The target is ribosomal RNA small subunit methyltransferase G from Helicobacter acinonychis.

Target sequence: MNPLLQDYARILLEWNQTHNLSGAKHLSELEPQITDALKPLEFIKDFKSCLDIGSGAGLPAIPLALEKPEVKFILLEPRMKRAAFLNYLKSVLPLKNIEIVKKRLEEYQNPLQVDLITSRAVANSSFLIEKSQRFLNDKGYFLFYKGEQLKDEIAYKDTECFICKKRIYFYKPKESLC

Starting minibinder sequence: MTPVDDNTDPDALKYGFKKLMDALDKAGDDLPEDVSVRVVGLIRDPSTGELKPVDMTLKADKDGKLSYEPHGLPSQ

Structure prediction before any mutation:
Amino acid sequence: MNPLLQDYARILLEWNQTHNLSGAKHLSELEPQITDALKPLEFIKDFKSCLDIGSGAGLPAIPLALEKPEVKFILLEPRMKRAAFLNYLKSVLPLKNIEIVKKRLEEYQNPLQVDLITSRAVANSSFLIEKSQRFLNDKGYFLFYKGEQLKDEIAYKDTECFICKKRIYFYKPKESLC
Amino acid sequence: MTPVDDNTDPDALKYGFKKLMDALDKAGDDLPEDVSVRVVGLIRDPSTGELKPVDMTLKADKDGKLSYEPHGLPSQ
């Protein structure tokens, strides 16, 4: 694993011991989650900007931002403790390319659009698309980290789904919206 | 946010932010106000096992932005 990703993992595990930022207690639990965060880089198109919705303790956005230092990331995280942790990560890792915004998606306003919208949050895929599509460039993509629940959330094409075990990477072009 | 100062001990900064995080846990995620802590004491150097001083003020503002101000040696 990339040394920077190792540093992220070490920091998150250490802080999870006392502050429950995520559910992972051991590297053996977190390492697969970092691999999962990065998997889409194998098949998605290049992008120069990303809005991550519900960033939490930094998955998937922090591993992506560390791997793609040339890409600008905006991390939406409405909860104070998690937003503070993300800002701490920015202060101790080479994450000049991220901006943390402490807002819910419904509260977020920005005249600039991005090439990619990511989320691993539990929110419904249709809701995420409805509320975020105005922030996505016309040729941009949604990328949602889902599981079997995707079929209950939105109609999708087989070509929009990349499956690895129980994970579904839902990769949908904005242009495919009616 | 204020970046890590080159003169600031990374171990002291980490200890201080953990204490700030304790305070944020007590304040709850929904309190939109600044939270500040002053941390004064000794911490153990993880590489040498020796004690070293920490004296700093740390803050999270209402937007979750972090800042800190190291002070000199403990004045006790």

All structures and binding effects described here, however plausible, are computed rather than measured.

The first variant combines two binder mutations, p.Met21Leu and p.Leu66Gln. Met21, in the first helix, packs against target Trp15, His19, Lys81 and Phe85; Leu66, in the third strand, rests on target Ala84, Asn87 and Tyr88. The predicted verdict is reduced binding. The pose shifts, the new leucine trades target Phe85 for target Leu21, and the glutamine hydrogen-bonds to Asn87 but leaves Tyr88. Lost aromatic contacts may be the cost, though neither mutation can be blamed alone.

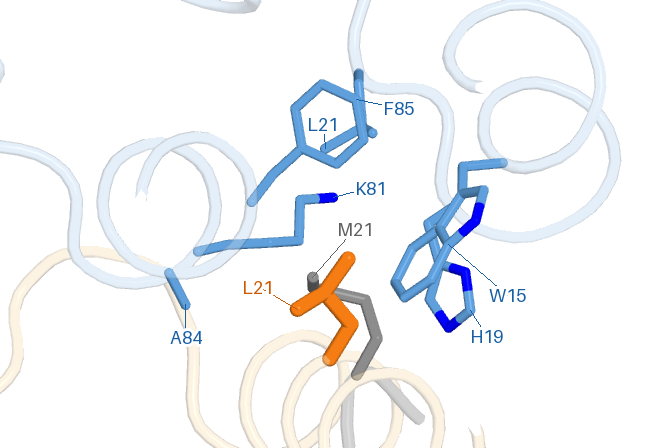
p.Met21Leu near target Trp15, His19, Lys81 and Phe85, with the old side chain gray, the new one orange and target residues blue. Dashes in these pictures mark polar contacts in a single prediction; the text goes by what most predictions agree on, which may be fewer bonds.

The mutation p.Gly16Ala alters a helix position with no lasting target contact. With it, predicted binding comes out stronger than for the parent sequence. Alanine makes no steady contact either, but binder Leu13 now reaches target Tyr88 and binder Phe17 adds Ala84 and Phe85, while Leu66 leaves Ala84. Alanine favors helices more than glycine does and may steady this segment. The mutation is kept.

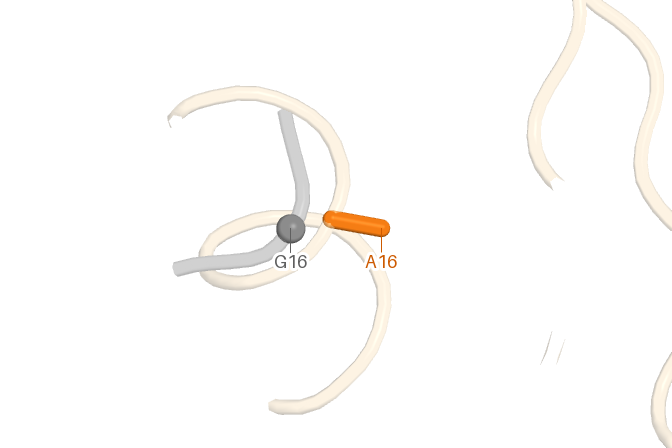
p.Gly16Ala, with no target residue close enough to draw.

Next come p.Ala23Glu and p.Ala60Ile. Helical Ala23 has no regular target partner, and Ala60, in the second strand, only grazes target Met80. Together they are predicted to strengthen binding. Glu23 stays clear of the target, while Ile60 settles against Met80 and Ala84. The added packing is a tempting explanation, but this variant cannot divide the credit. Both are carried forward.

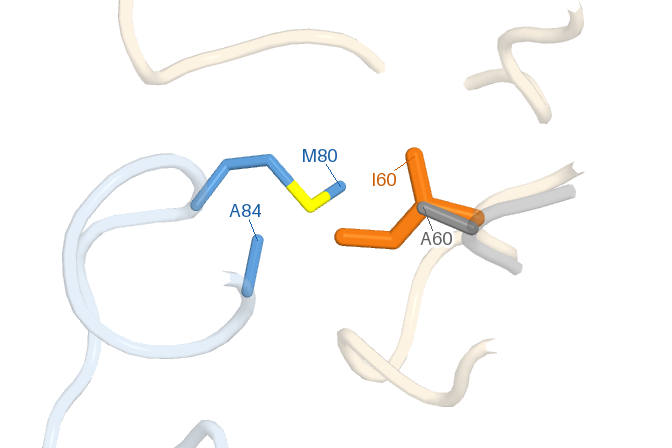
p.Ala60Ile beside target Met80 and Ala84.

The mutation p.Leu66Arg replaces the leucine lying against target Asn87 and Tyr88. The predicted call is that it reduces binding. Arginine contacts target Asn87 and Lys90 and hydrogen-bonds to Ser91, but leaves Tyr88. The pose moves, and the salt bridge from binder Asp6 to target Lys96 disappears. A new polar contact seems a poor exchange for nonpolar packing on the ring.

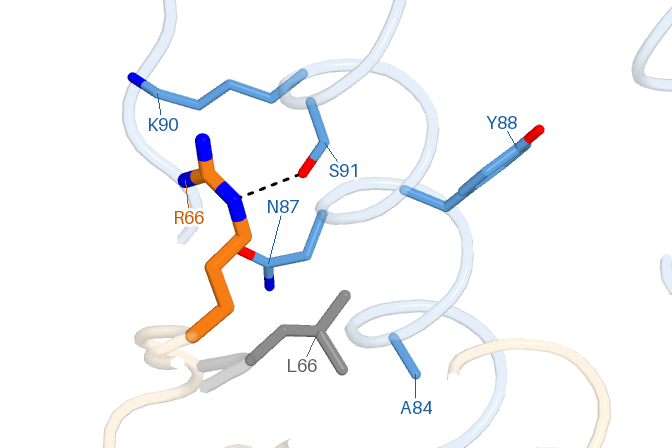
p.Leu66Arg among target Asn87, Tyr88, Lys90 and Ser91.

In p.Lys65Asn, the outgoing strand residue hydrogen-bonds to the backbone of target Ile100. The model flags affinity as probably unaffected. The shorter asparagine loses that bond and only brushes target Asn87, while binder Asp25 gains a hydrogen bond to target His19. The lysine's bond appears dispensable or easily offset, and the parent sequence stands.

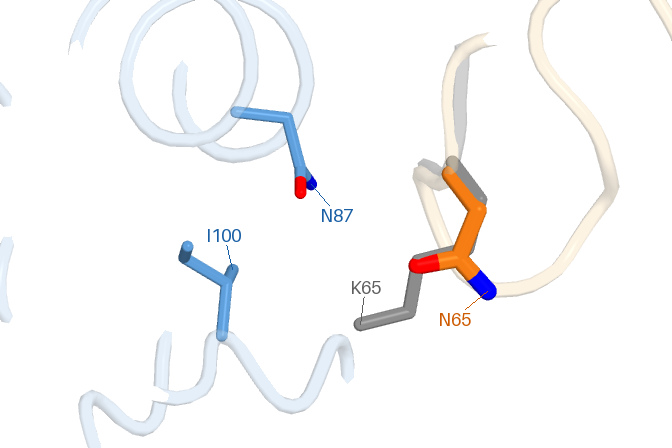
p.Lys65Asn with target Asn87 and Ile100.

The pair p.Phe17Tyr and p.Leu24Phe enlarges two helix residues. Phe17 sits among target Trp15, Ala84, Phe85 and Tyr88, and Leu24 touches target Met80. The computed verdict is greatly reduced binding. Both replacements keep those partners, and tyrosine adds a hydrogen bond to the Phe85 backbone. Burial of a hydroxyl or crowding by the new ring could be responsible, but the contacts do not tell.

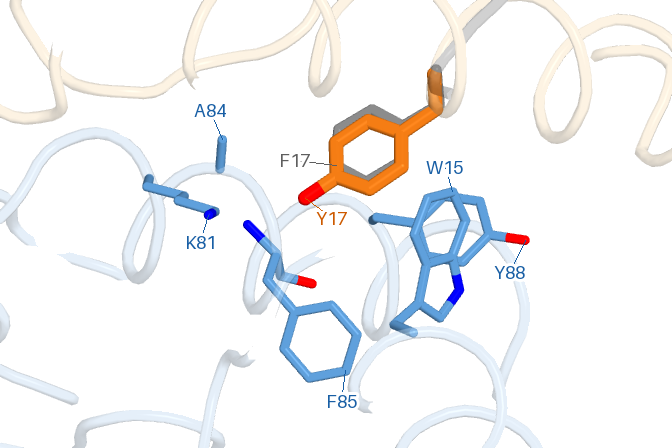
p.Phe17Tyr among target Trp15, Ala84, Phe85 and Tyr88.

The reversion p.Ile60Ala removes the side chain packed against target Met80 and Ala84. With it, predicted binding is about equal to that of the parent sequence. Alanine scarcely reaches either residue, and binder Leu24 picks up target Lys81. Isoleucine's packing therefore seems worth little, which suggests that Glu23 supplied the earlier gain, perhaps through helix stability or overall charge. Ile60 remains in the parent sequence.

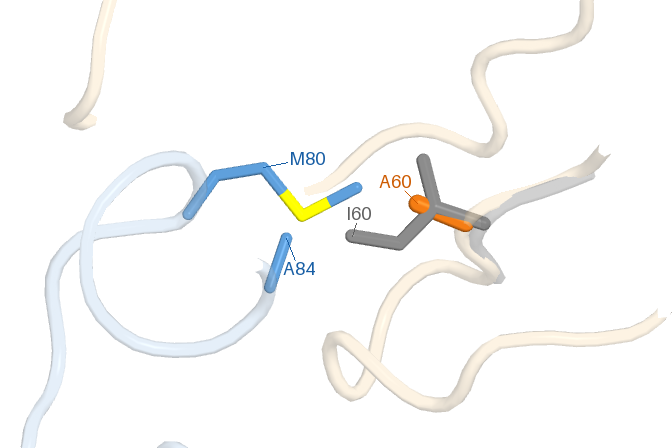
p.Ile60Ala beside target Met80 and Ala84.

The mutation p.Asp29Glu lengthens a loop residue that leans on target Arg79 and hydrogen-bonds to the backbone of Lys81. In the model, it leaves binding essentially as is. Glutamate preserves both interactions and adds a bond to the target Met80 backbone. Either acid apparently suits this basic patch, and aspartate stays.

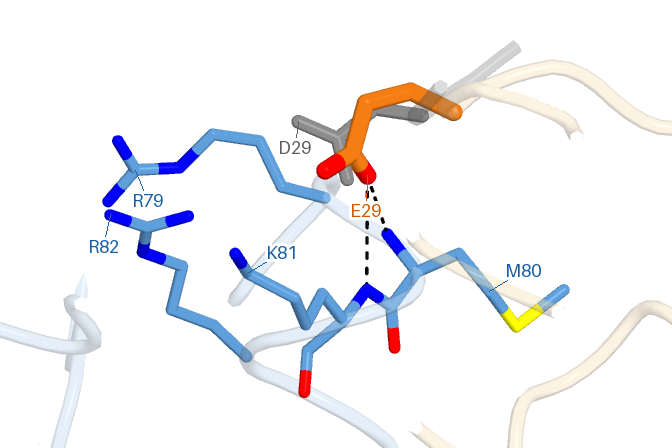
p.Asp29Glu near target Arg79, Met80, Lys81 and Arg82.

With p.Lys18Leu, the residue replaced is a helical lysine lying against target Trp15. The predicted call is a sharp drop in binding. Leucine still packs on Trp15, so the contacts leave the loss unexplained. Charge may matter: a lysine can interact favorably with an aromatic face, and this one paired with target Glu14 in the starting design.

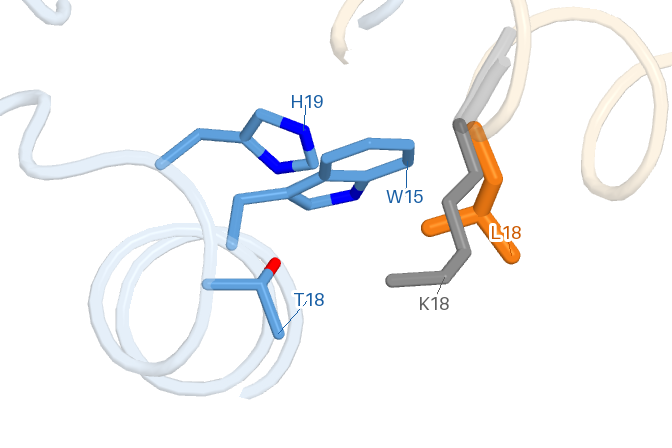
p.Lys18Leu near target Trp15, Thr18 and His19.

The next variant joins p.Leu13Ala and p.Asp61Glu. Helical Leu13 packs against target Tyr88, whereas Asp61, in the second strand, just skims target Met80. The model flags a possible affinity loss. Ala13 no longer holds Tyr88, and Glu61 remains peripheral. Binder Asp6 and Lys62 lose their links to target Lys96 and Lys102, although new contacts form at target Ser91. Uncovering Tyr88 is a plausible cause, but the two mutations are not separated.

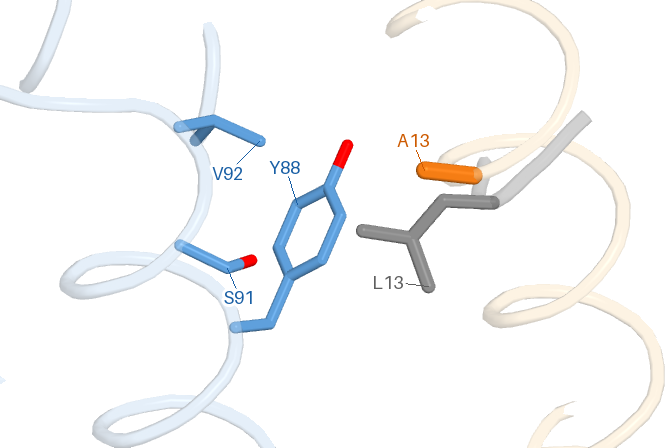
p.Leu13Ala with target Tyr88, Ser91 and Val92.

The mutation p.Leu66Asn changes the strand leucine that contacts target Asn87 and Tyr88. The predicted verdict is severely reduced binding. Asparagine keeps only Asn87, binder Phe17 slips off target Ala84 and Phe85, and the Asp6 salt bridge to target Lys96 breaks. As with arginine, a polar residue here seems to loosen the surrounding interface.

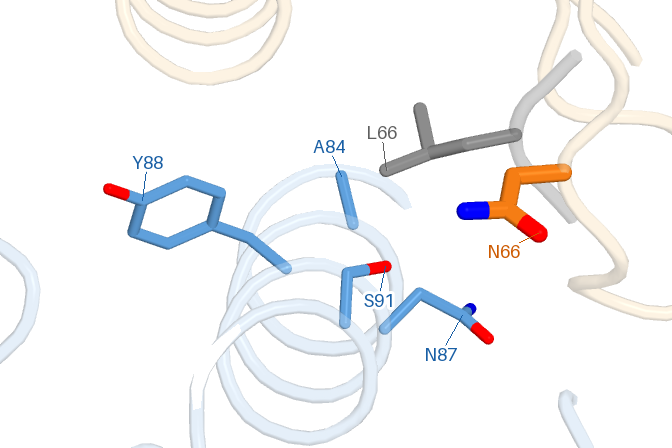
p.Leu66Asn near target Ala84, Asn87 and Tyr88.

The mutation p.Ile60Val trims one carbon from the residue touching target Met80 and Ala84. With it, modelled binding comes out stronger than for the parent sequence. Valine retains only Met80, so extra contact is not the reason. It may keep a strand-favoring branched shape that alanine lacks while fitting more easily than isoleucine. Val60 joins the parent sequence.

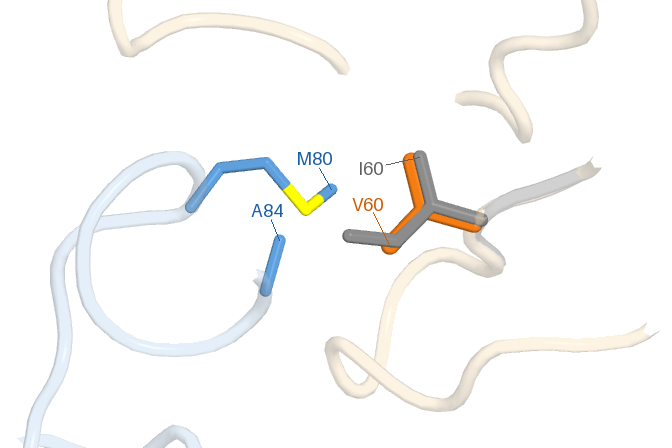
p.Ile60Val beside target Met80 and Ala84.

In p.Asp5Ile, the original loop residue makes only glancing contact with target Ser91. The mutation is predicted to weaken binding greatly. Isoleucine finds no steady target partner, and the contacts offer no explanation. Aspartate may help shape the binder's loop, or an exposed hydrophobic group may be unfavorable here.

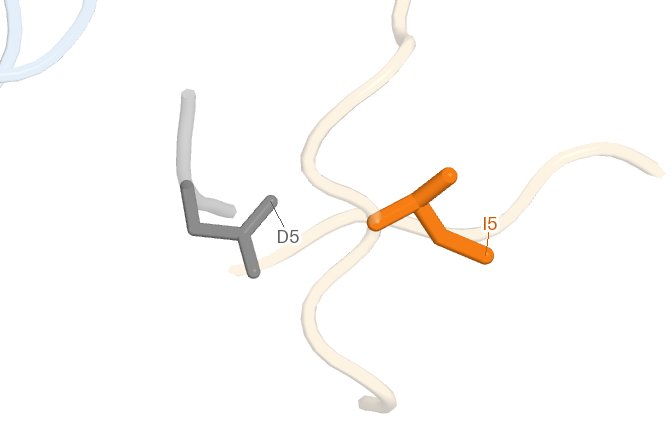
p.Asp5Ile, with the old binder laid onto the new pose and no target residue close enough to draw.

The mutation p.Phe17Arg replaces the ring nestled among target Trp15, Ala84, Phe85 and Tyr88. The computed call is a large reduction in binding. No reliable pose emerges, so the arginine's contacts cannot be described. This largely aromatic site probably has no way to compensate for a buried charge.

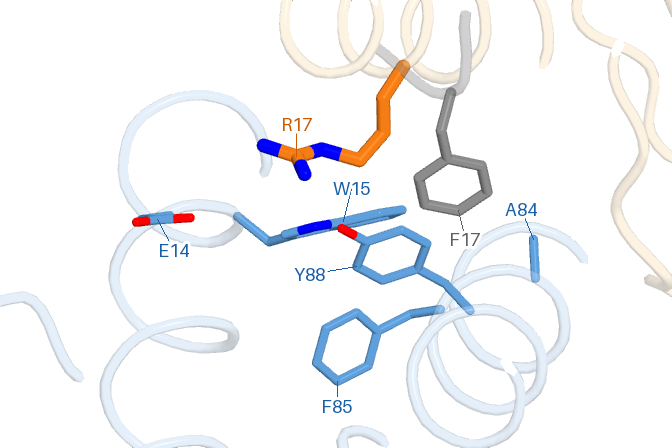
p.Phe17Arg with target Trp15, Ala84, Phe85 and Tyr88.

The mutation p.Leu66Asn now appears in the Val60 background, where Leu66 still rests on target Asn87 and Tyr88. The model flags a likely large affinity loss. Asparagine only grazes these residues and Ala84, and binder Asp6 and Lys65 lose their bonds to target Lys96 and Ile100. Gains elsewhere, including a salt bridge from binder Lys18 to target Glu14, apparently cannot replace leucine's packing.

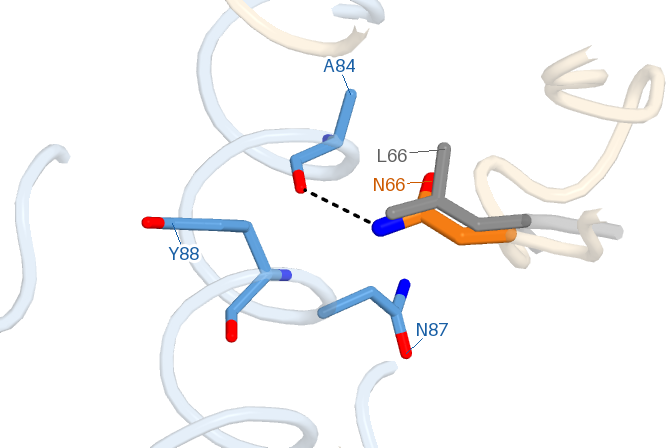
p.Leu66Asn beside target Ala84, Asn87 and Tyr88.

The mutation p.Lys62Arg affects a loop residue whose backbone hydrogen-bonds to target Lys102. The predicted verdict is unchanged binding. Arginine keeps the bond, as is reasonable for an interaction made through the main chain, and lysine is retained.

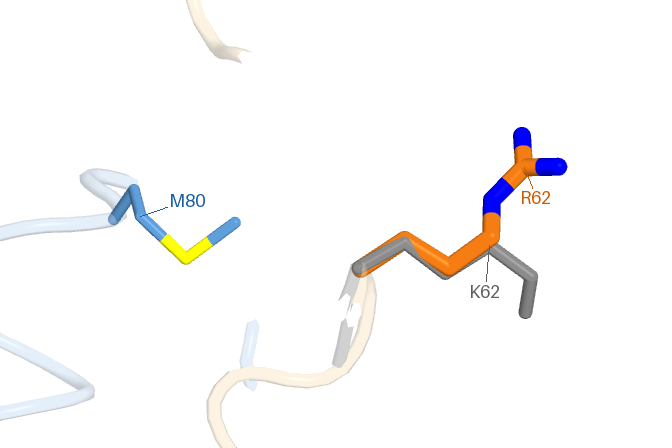
p.Lys62Arg near target Met80.

The best design carries p.Gly16Ala, p.Ala23Glu and p.Ala60Val. It has a confidently modelled interface and is predicted to bind far better than the starting design.

Final sequence: MTPVDDNTDPDALKYAFKKLMDELDKAGDDLPEDVSVRVVGLIRDPSTGELKPVDMTLKVDKDGKLSYEPHGLPSQ

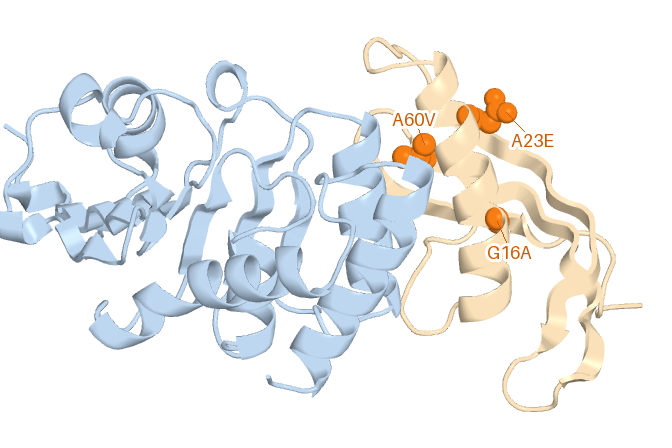
The final complex, with the target pale blue, the binder pale orange and side chains that differ from the start shown as orange spheres.

The predictions favor a binder that covers the target's Trp15, Phe85 and Tyr88 with nonpolar side chains. Phenylalanine at binder position 17 and leucine at 66 are central, with Leu13 and Met21 packing alongside, though those two were changed only in pairs. Lysine is preferred to leucine at 18, and valine to alanine or isoleucine at 60, against target Met80. Around this core, binder Asp6, Lys14 and Asp25 form salt bridges with target Lys96, Glu14 and Lys81, while positions 29, 62 and 65 tolerate the polar substitutions tried.

Residues with little or no target contact also count, as the models favor Ala16, Asp5 and probably Glu23. They argue against polar residues at 66, arginine at 17, enlarging 17 and 24 together, and giving up nonpolar packing for an extra hydrogen bond.